A phenylalanine on a helix, set among lysines and acidic residues, is the most distinctive feature of this site on a chromosome segregation ATPase-like protein from Aphanothecaceae. The binder is an antibody Fv, numbered sequentially along each chain. Nothing here has been assayed: all structures and effects on binding are computed predictions.

The target sequence is: MNWYLVSCRPNKRDLFLKQLDFEIDKNQLGDLFLEKISPSDAMYKDMVLLQISDLSSARIHLKKIEQFQKIEARALSERQVQQFLG

The starting design is: VH: QVQLVQSGAEVKKPGSSVKVSCKASGGTIRNHPISWVRQAPGQGLEWMGGILPSRGIINYAQKFQGRVTITADESTSTAYMELSSLRSEDTAVYYCARGFSGVINVPSYENNEIAIWGQGTTVTVSS VL: QSALTQPASVSASPGQSITISCTGTSSNIGRYDEVSWYQQHPGKAPKLLIFDVSVRASGVSHRFSGSKSGNTASLTISGLQAEDEADYYCASADSSTGLVFGTGTKVTVL

The predicted pose of the binder on its target:
Amino acid sequence: MNWYLVSCRPNKRDLFLKQLDFEIDKNQLGDLFLEKISPSDAMYKDMVLLQISDLSSARIHLKKIEQFQKIEARALSERQVQQFLG
Amino acid sequence: QVQLVQSGAEVKKPGSSVKVSCKASGGTIRNHPISWVRQAPGQGLEWMGGILPSRGIINYAQKFQGRVTITADESTSTAYMELSSLRSEDTAVYYCARGFSGVINVPSYENNEIAIWGQGTTVTVSS
Amino acid sequence: QSALTQPASVSASPGQSITISCTGTSSNIGRYDEVSWYQQHPGKAPKLLIFDVSVRASGVSHRFSGSKSGNTASLTISGLQAEDEADYYCASADSSTGLVFGTGTKVTVL
Repeated sequence: MNWYLVSCRPNKRDLFLKQLDFEIDKNQLGDLFLEKISPSDAMYKDMVLLQISDLSSARIHLKKIEQFQKIEARALSERQVQQFLG
Repeated sequence: QVQLVQSGAEVKKPGSSVKVSCKASGGTIRNHPISWVRQAPGQGLEWMGGILPSRGIINYAQKFQGRVTITADESTSTAYMELSSLRSEDTAVYYCARGFSGVINVPSYENNEIAIWGQGTTVTVSS
Repeated sequence: QSALTQPASVSASPGQSITISCTGTSSNIGRYDEVSWYQQHPGKAPKLLIFDVSVRASGVSHRFSGSKSGNTASLTISGLQAEDEADYYCASADSSTGLVFGTGTKVTVL
């Protein structure tokens, strides 16, 4: 499982996360979507990091969410994830 | 679909305590605010308090401060509410309710909007 | 802290629209955009309809809509149907407590 950078529609990150919760609960996707990080830096205010076990499966569900824009196919390194935490 | 399954109905005497359990079936409580809400017969909904299990953050409504204890066990995905010094006016249906998932770096308990409700537990307090 | 004020009852015929008001204060509805609405049929647990003032929960009919202005939030049910007969509660974030519920509104379909 890896961390991926996800882009949301402008000013819709919080709504995206709530809609993702509905999708996770509806289809019991707790083993597909694990942890989440909301970067505090204003440069990344419309982005979220998702810890995902299978990128191809995750894309299927993410595309159902109106506020989803894209997911970067390249997984983040541990150093990159730490930079978003710090 | 994720469900919150609560323990069964209870009949209690005044002065005693009750502990209600709430298990998340098909999901987790770890990063979700868990609220307890009661409803006396023919009355409205009343928020009693809540817990964010991953952070151990607990808030109680002032009315219940000192009588209510809310806890959680992440390993069993189960939350608990214990109400002590029961009176007849504590006769109600007690609901657990789960809010939206938080993120690692921001506590989710700051949003207490409720996404999923348990089926309710009837507690009757009579002599 | 006081419950949010709702009308005790509202009734209308099938196909009509109704609006349920939910009045709070500048410490809750007037301050936060975290207003939710719950539907409760007799003997059942509440069900989330609307969150964040105006966003429909997953699977909720487009006949339900929410809004707010100042210290008052509103739930509108258009195209009223028999299954809409239920109790409706608003709730809001509050500066002094975790969540404050409204007094509840019984909707009757005539």

That phenylalanine, target F22, lies against heavy-chain F100 and light-chain L48, F51, A57 and S58. Around it, target K18 pairs with heavy-chain E113 and light-chain D52, and target D25 with heavy-chain R98. The heavy-chain CDR-H3 loop also runs along the target strand from E35 to I37.

The first round changes heavy-chain I to V at position 104, in CDR-H3, and predicted binding is about the same. Valine keeps the backbone hydrogen bond with target K36 and still touches E35, but no longer reaches W3 or I37. That extra reach seems to add little here, and the starting design remains the running best.

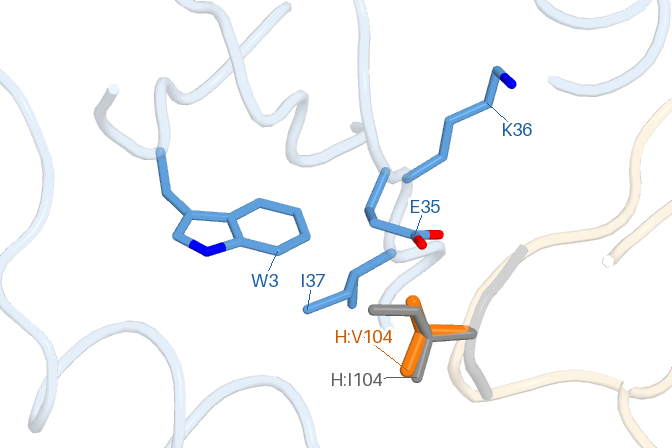
Heavy-chain I to V at position 104 beside target W3, E35, K36 and I37, with the old side chain gray, the new one orange and target residues blue. Each close-up shows one of several predicted models, with close polar atoms joined by dashes; a bond that most other predictions lack is treated as absent in the text.

Changing heavy-chain F to Y at position 100 is predicted to diminish binding greatly. Phenylalanine rests against target K18, D21 and F22, whereas the tyrosine variant cannot be placed reliably. The added hydroxyl may be hard to accommodate in so close a fit.

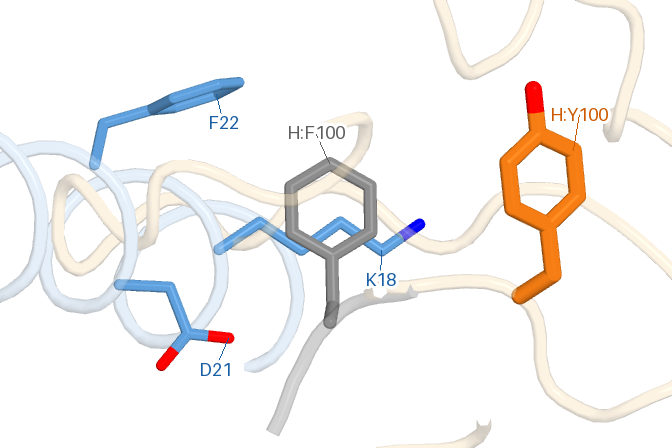
Heavy-chain F to Y at position 100, overlaid on the earlier pose, with target K18, D21 and F22.

Next door, heavy-chain S to K at position 101 comes out behind in the prediction. Serine hydrogen-bonds to target K36, and its backbone to D21. The lysine variant's position is uncertain, but a long, positive side chain is plausibly a poor substitute for a small hydroxyl beside K36.

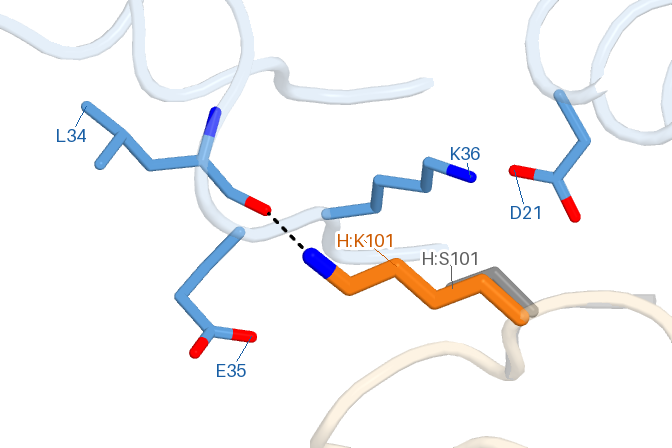
Heavy-chain S to K at position 101, with target D21, L34, E35 and K36.

Heavy-chain V to N at position 103 leaves predicted binding essentially unchanged. Valine lies against target K36 and S38; asparagine touches K36 and I37 and hydrogen-bonds to S38. The polar contact appears to be an even trade, and valine stays.

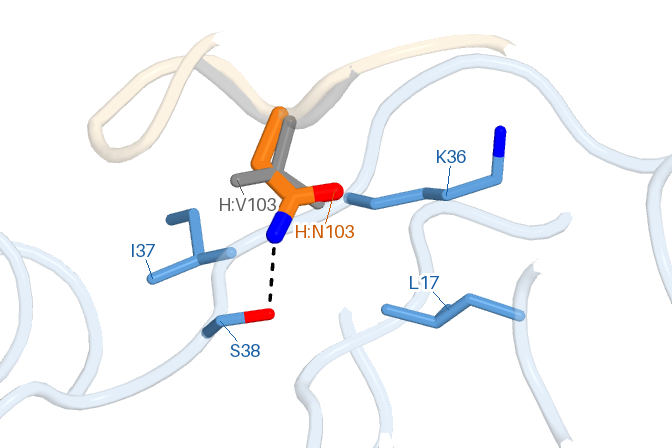
Heavy-chain V to N at position 103, with target L17, K36, I37 and S38.

Further along CDR-H3, heavy-chain V to S at position 106 is predicted to boost binding. Neither residue holds a lasting contact with the target, so the contacts offer no explanation. Serine may suit the solvent or the loop's shape better. This variant becomes the running best.

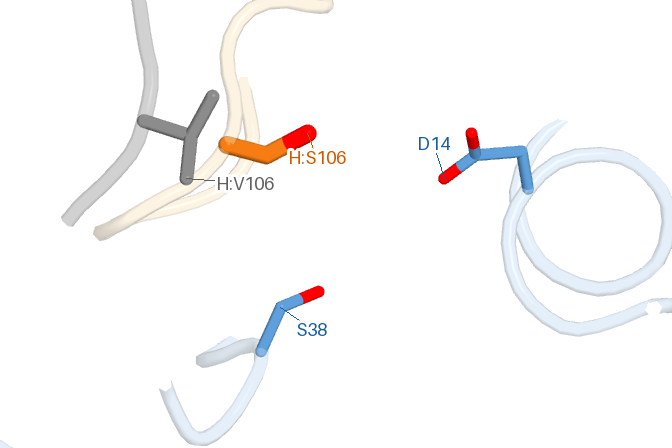
Heavy-chain V to S at position 106, with target D14 and S38.

On this background, heavy-chain F to Y at position 100 is tried again, and predicted binding is much weaker. Phenylalanine's packing against target K18, D21 and F22 once more gives way to an unresolved placement, which suggests that the difficulty lies with the tyrosine itself.

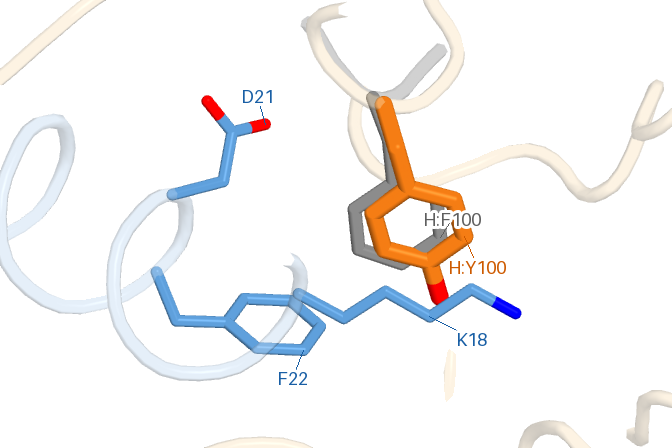
Heavy-chain F to Y at position 100, with target K18, D21 and F22.

With heavy-chain N to R at position 31, in CDR-H1, the design is predicted to bind far more tightly. Asparagine hydrogen-bonds to target E35; arginine lies along that glutamate and forms a salt bridge with it. Meanwhile heavy-chain R30 gives up its own bridge to E35, and heavy-chain F100 loses touch with target D21. Position 31 seems the better place from which to meet this negative charge. The change joins S106 in the running best.

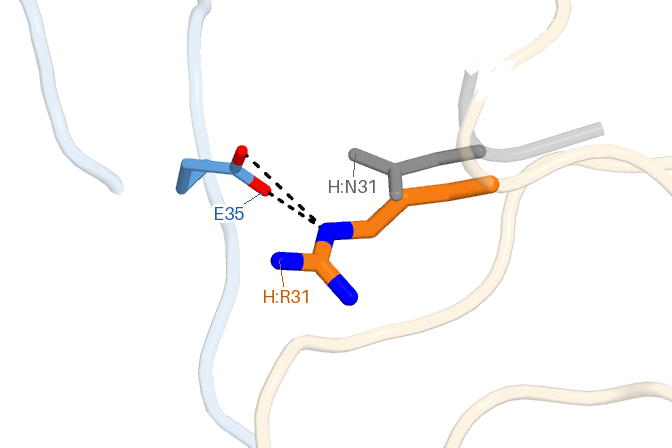
Heavy-chain N to R at position 31, with target E35.

Heavy-chain N to G at position 105 is predicted to destabilize the complex considerably. Asparagine hydrogen-bonds to the backbone of target S38, which glycine only grazes. The loop's other contacts shift: heavy-chain I104 leaves target W3 and E35 for a backbone bond with S38, while heavy-chain F100 regains target D21 and heavy-chain V103 meets target L17. These gains apparently cannot offset a lost anchor and a more flexible backbone.

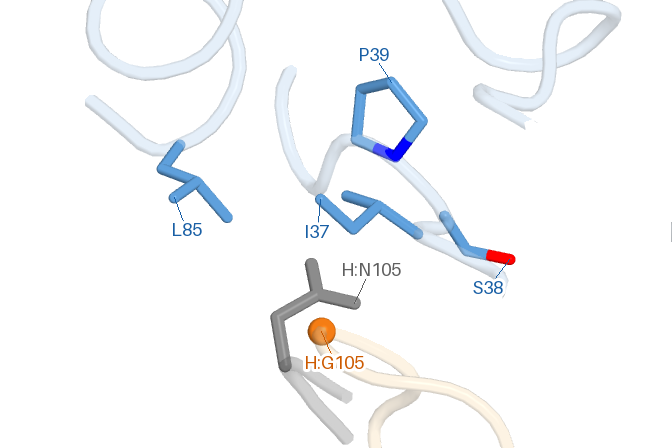
Heavy-chain N to G at position 105, with target I37, S38, P39 and L85.

Predicted binding is weaker with heavy-chain V to A at position 103. Alanine keeps valine's contact with target K36 but falls short of S38, and heavy-chain I104 again trades target W3 and E35 for a backbone bond with S38. Since asparagine was tolerated, size probably matters more here than hydrophobicity.

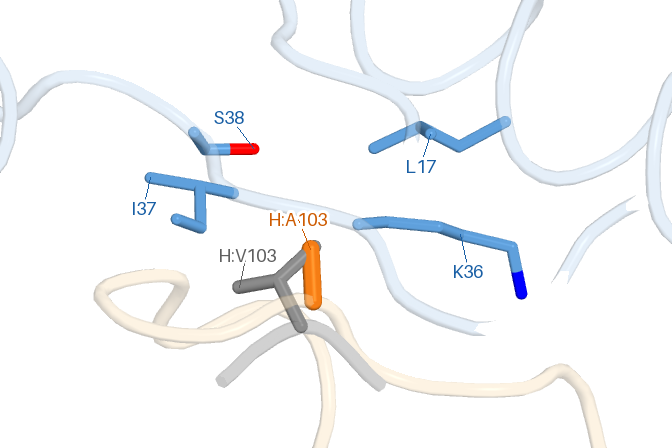
Heavy-chain V to A at position 103, with target L17, K36, I37 and S38.

Heavy-chain S to N at position 108 makes no appreciable difference to the prediction. Neither polar residue engages the target consistently, in keeping with a stretch of CDR-H3 outside the interface. Serine is retained.

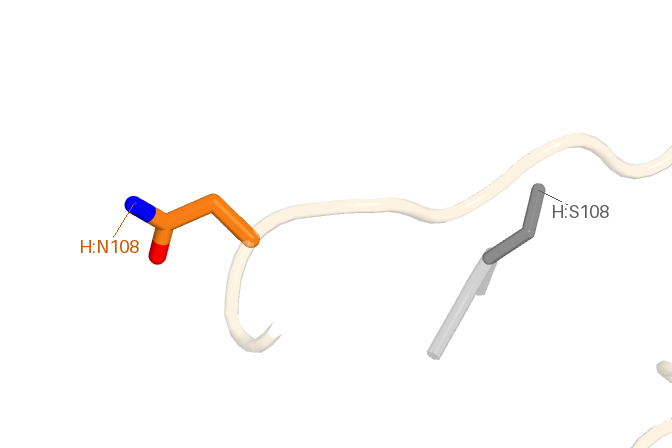
Heavy-chain S to N at position 108, with the old binder overlaid on the new pose and no target residue near enough to draw.

In the light-chain framework, F to W at position 51 comes out far behind in the prediction. Phenylalanine sits against target L15, K18 and F22, on the face of the helix. The tryptophan variant has no dependable modelled position, perhaps because the larger ring crowds that face.

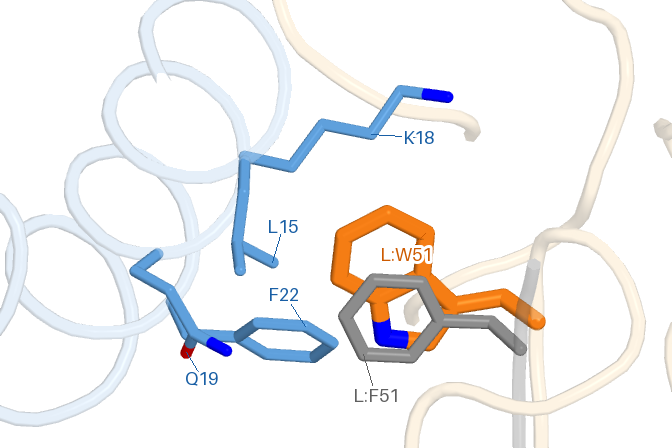
Light-chain F to W at position 51, with target L15, K18, Q19 and F22.

At the base of CDR-H3, heavy-chain R to H at position 98 is predicted to diminish binding sharply. Arginine forms a salt bridge with target D25. With histidine the complex cannot be modelled with confidence; being shorter and mostly uncharged, it is unlikely to sustain that pairing.

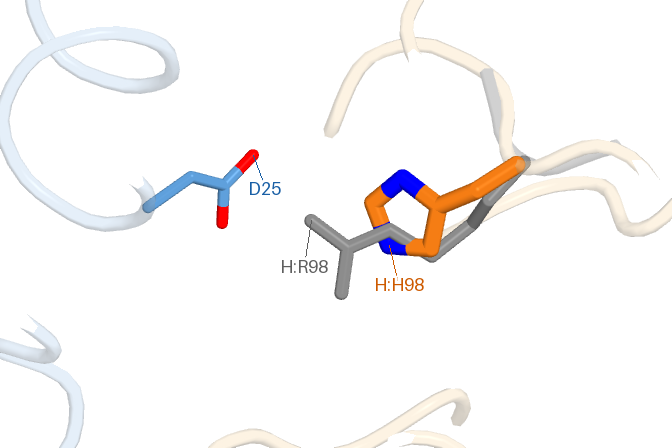
Heavy-chain R to H at position 98, overlaid on the earlier pose, with target D25.

Changing heavy-chain I to R at position 116, at the other end of that loop, is predicted to destabilize the complex. Isoleucine touched target D25 in the starting design but has no persistent contact in the running best. Arginine adds a salt bridge to D25, and heavy-chain V2 gains a backbone hydrogen bond to the same residue. These contacts do not account for the loss, which may arise within the antibody.

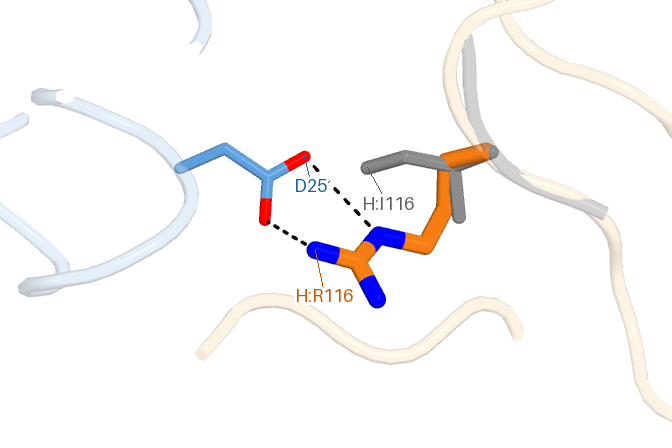
Heavy-chain I to R at position 116, with target D25.

With heavy-chain S to F at position 101, the design is predicted to bind much more weakly. Serine's hydrogen bonds to target D21 and K36 give way to packing against the same residues, although heavy-chain H32 picks up a hydrogen bond to D21. Together with the lysine result, this suggests that the space between these charged residues suits a small polar side chain.

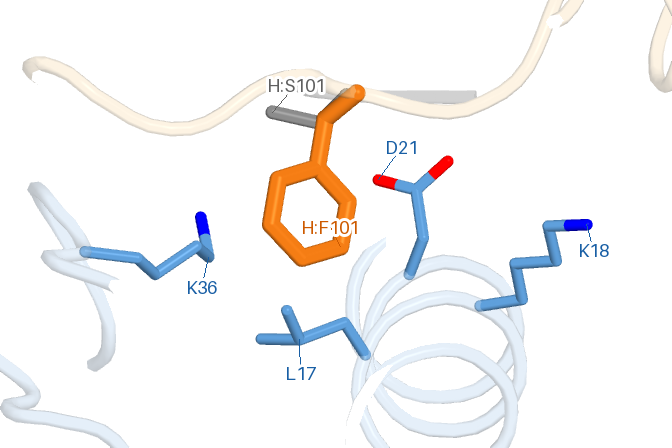
Heavy-chain S to F at position 101, with target L17, K18, D21 and K36.

Light-chain S to I at position 58, in CDR-L2, gives weaker predicted binding. Both residues touch target F22, so the contacts leave the result unexplained. A branched, hydrophobic side chain may add bulk without improving the fit against the ring.

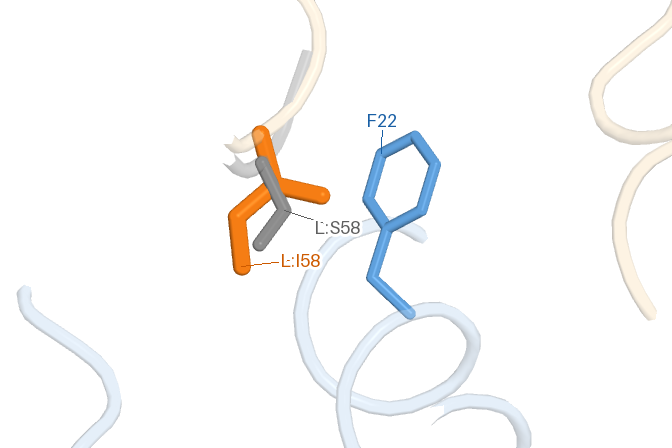
Light-chain S to I at position 58, with target F22.

Heavy-chain I to V at position 116 comes out well behind in the prediction. Valine only brushes target D25, and isoleucine has no stable contact to lose. As both arginine and valine fare poorly, isoleucine may help support the base of CDR-H3, though the contacts cannot confirm this.

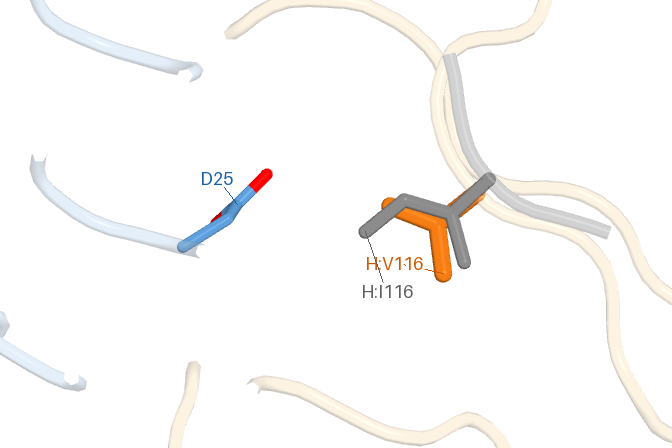
Heavy-chain I to V at position 116, with target D25.

The best design overall carries two heavy-chain changes, V to S at position 106 and N to R at position 31. It is predicted to bind far more tightly than the starting design, with a confidently modelled interface.

Its sequence is: VH: QVQLVQSGAEVKKPGSSVKVSCKASGGTIRRHPISWVRQAPGQGLEWMGGILPSRGIINYAQKFQGRVTITADESTSTAYMELSSLRSEDTAVYYCARGFSGVINSPSYENNEIAIWGQGTTVTVSS VL: QSALTQPASVSASPGQSITISCTGTSSNIGRYDEVSWYQQHPGKAPKLLIFDVSVRASGVSHRFSGSKSGNTASLTISGLQAEDEADYYCASADSSTGLVFGTGTKVTVL

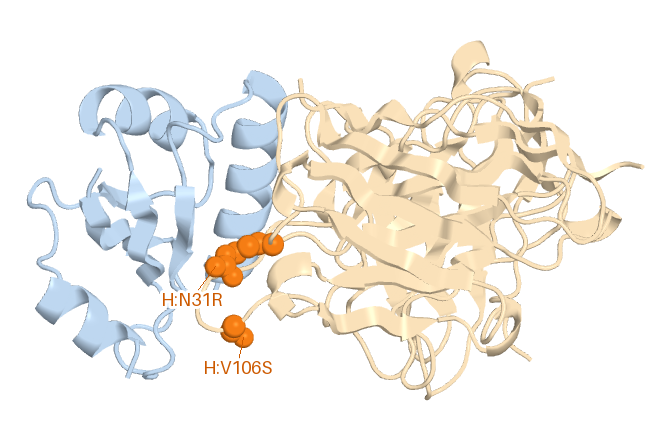
The whole final complex, with the target pale blue, the binder pale orange and the side chains that differ from the start as orange spheres.

The predictions favor a binder that fits the helix closely and meets the surrounding charges from suitable positions. Against target K18 and F22, they favor phenylalanine at heavy-chain 100 and light-chain 51, with a small serine at light-chain 58. They favor arginine at heavy-chain 31 for target E35 and at heavy-chain 98 for target D25. The acidic partners of target K18, heavy-chain E113 and light-chain D52, persist but are untested.

Along the strand, the preferred heavy-chain residues are serine at 101, a mid-sized valine or asparagine at 103, isoleucine or valine at 104, and asparagine at 105 to hold the backbone of target S38. Without steady target contact, heavy-chain 106 still does better as serine and 116 as isoleucine. The predictions argue against enlarging the aromatic side chains on the helix, putting bulk at heavy-chain 101, trimming heavy-chain 103 or 105, and assuming that an extra salt bridge to target D25 will help.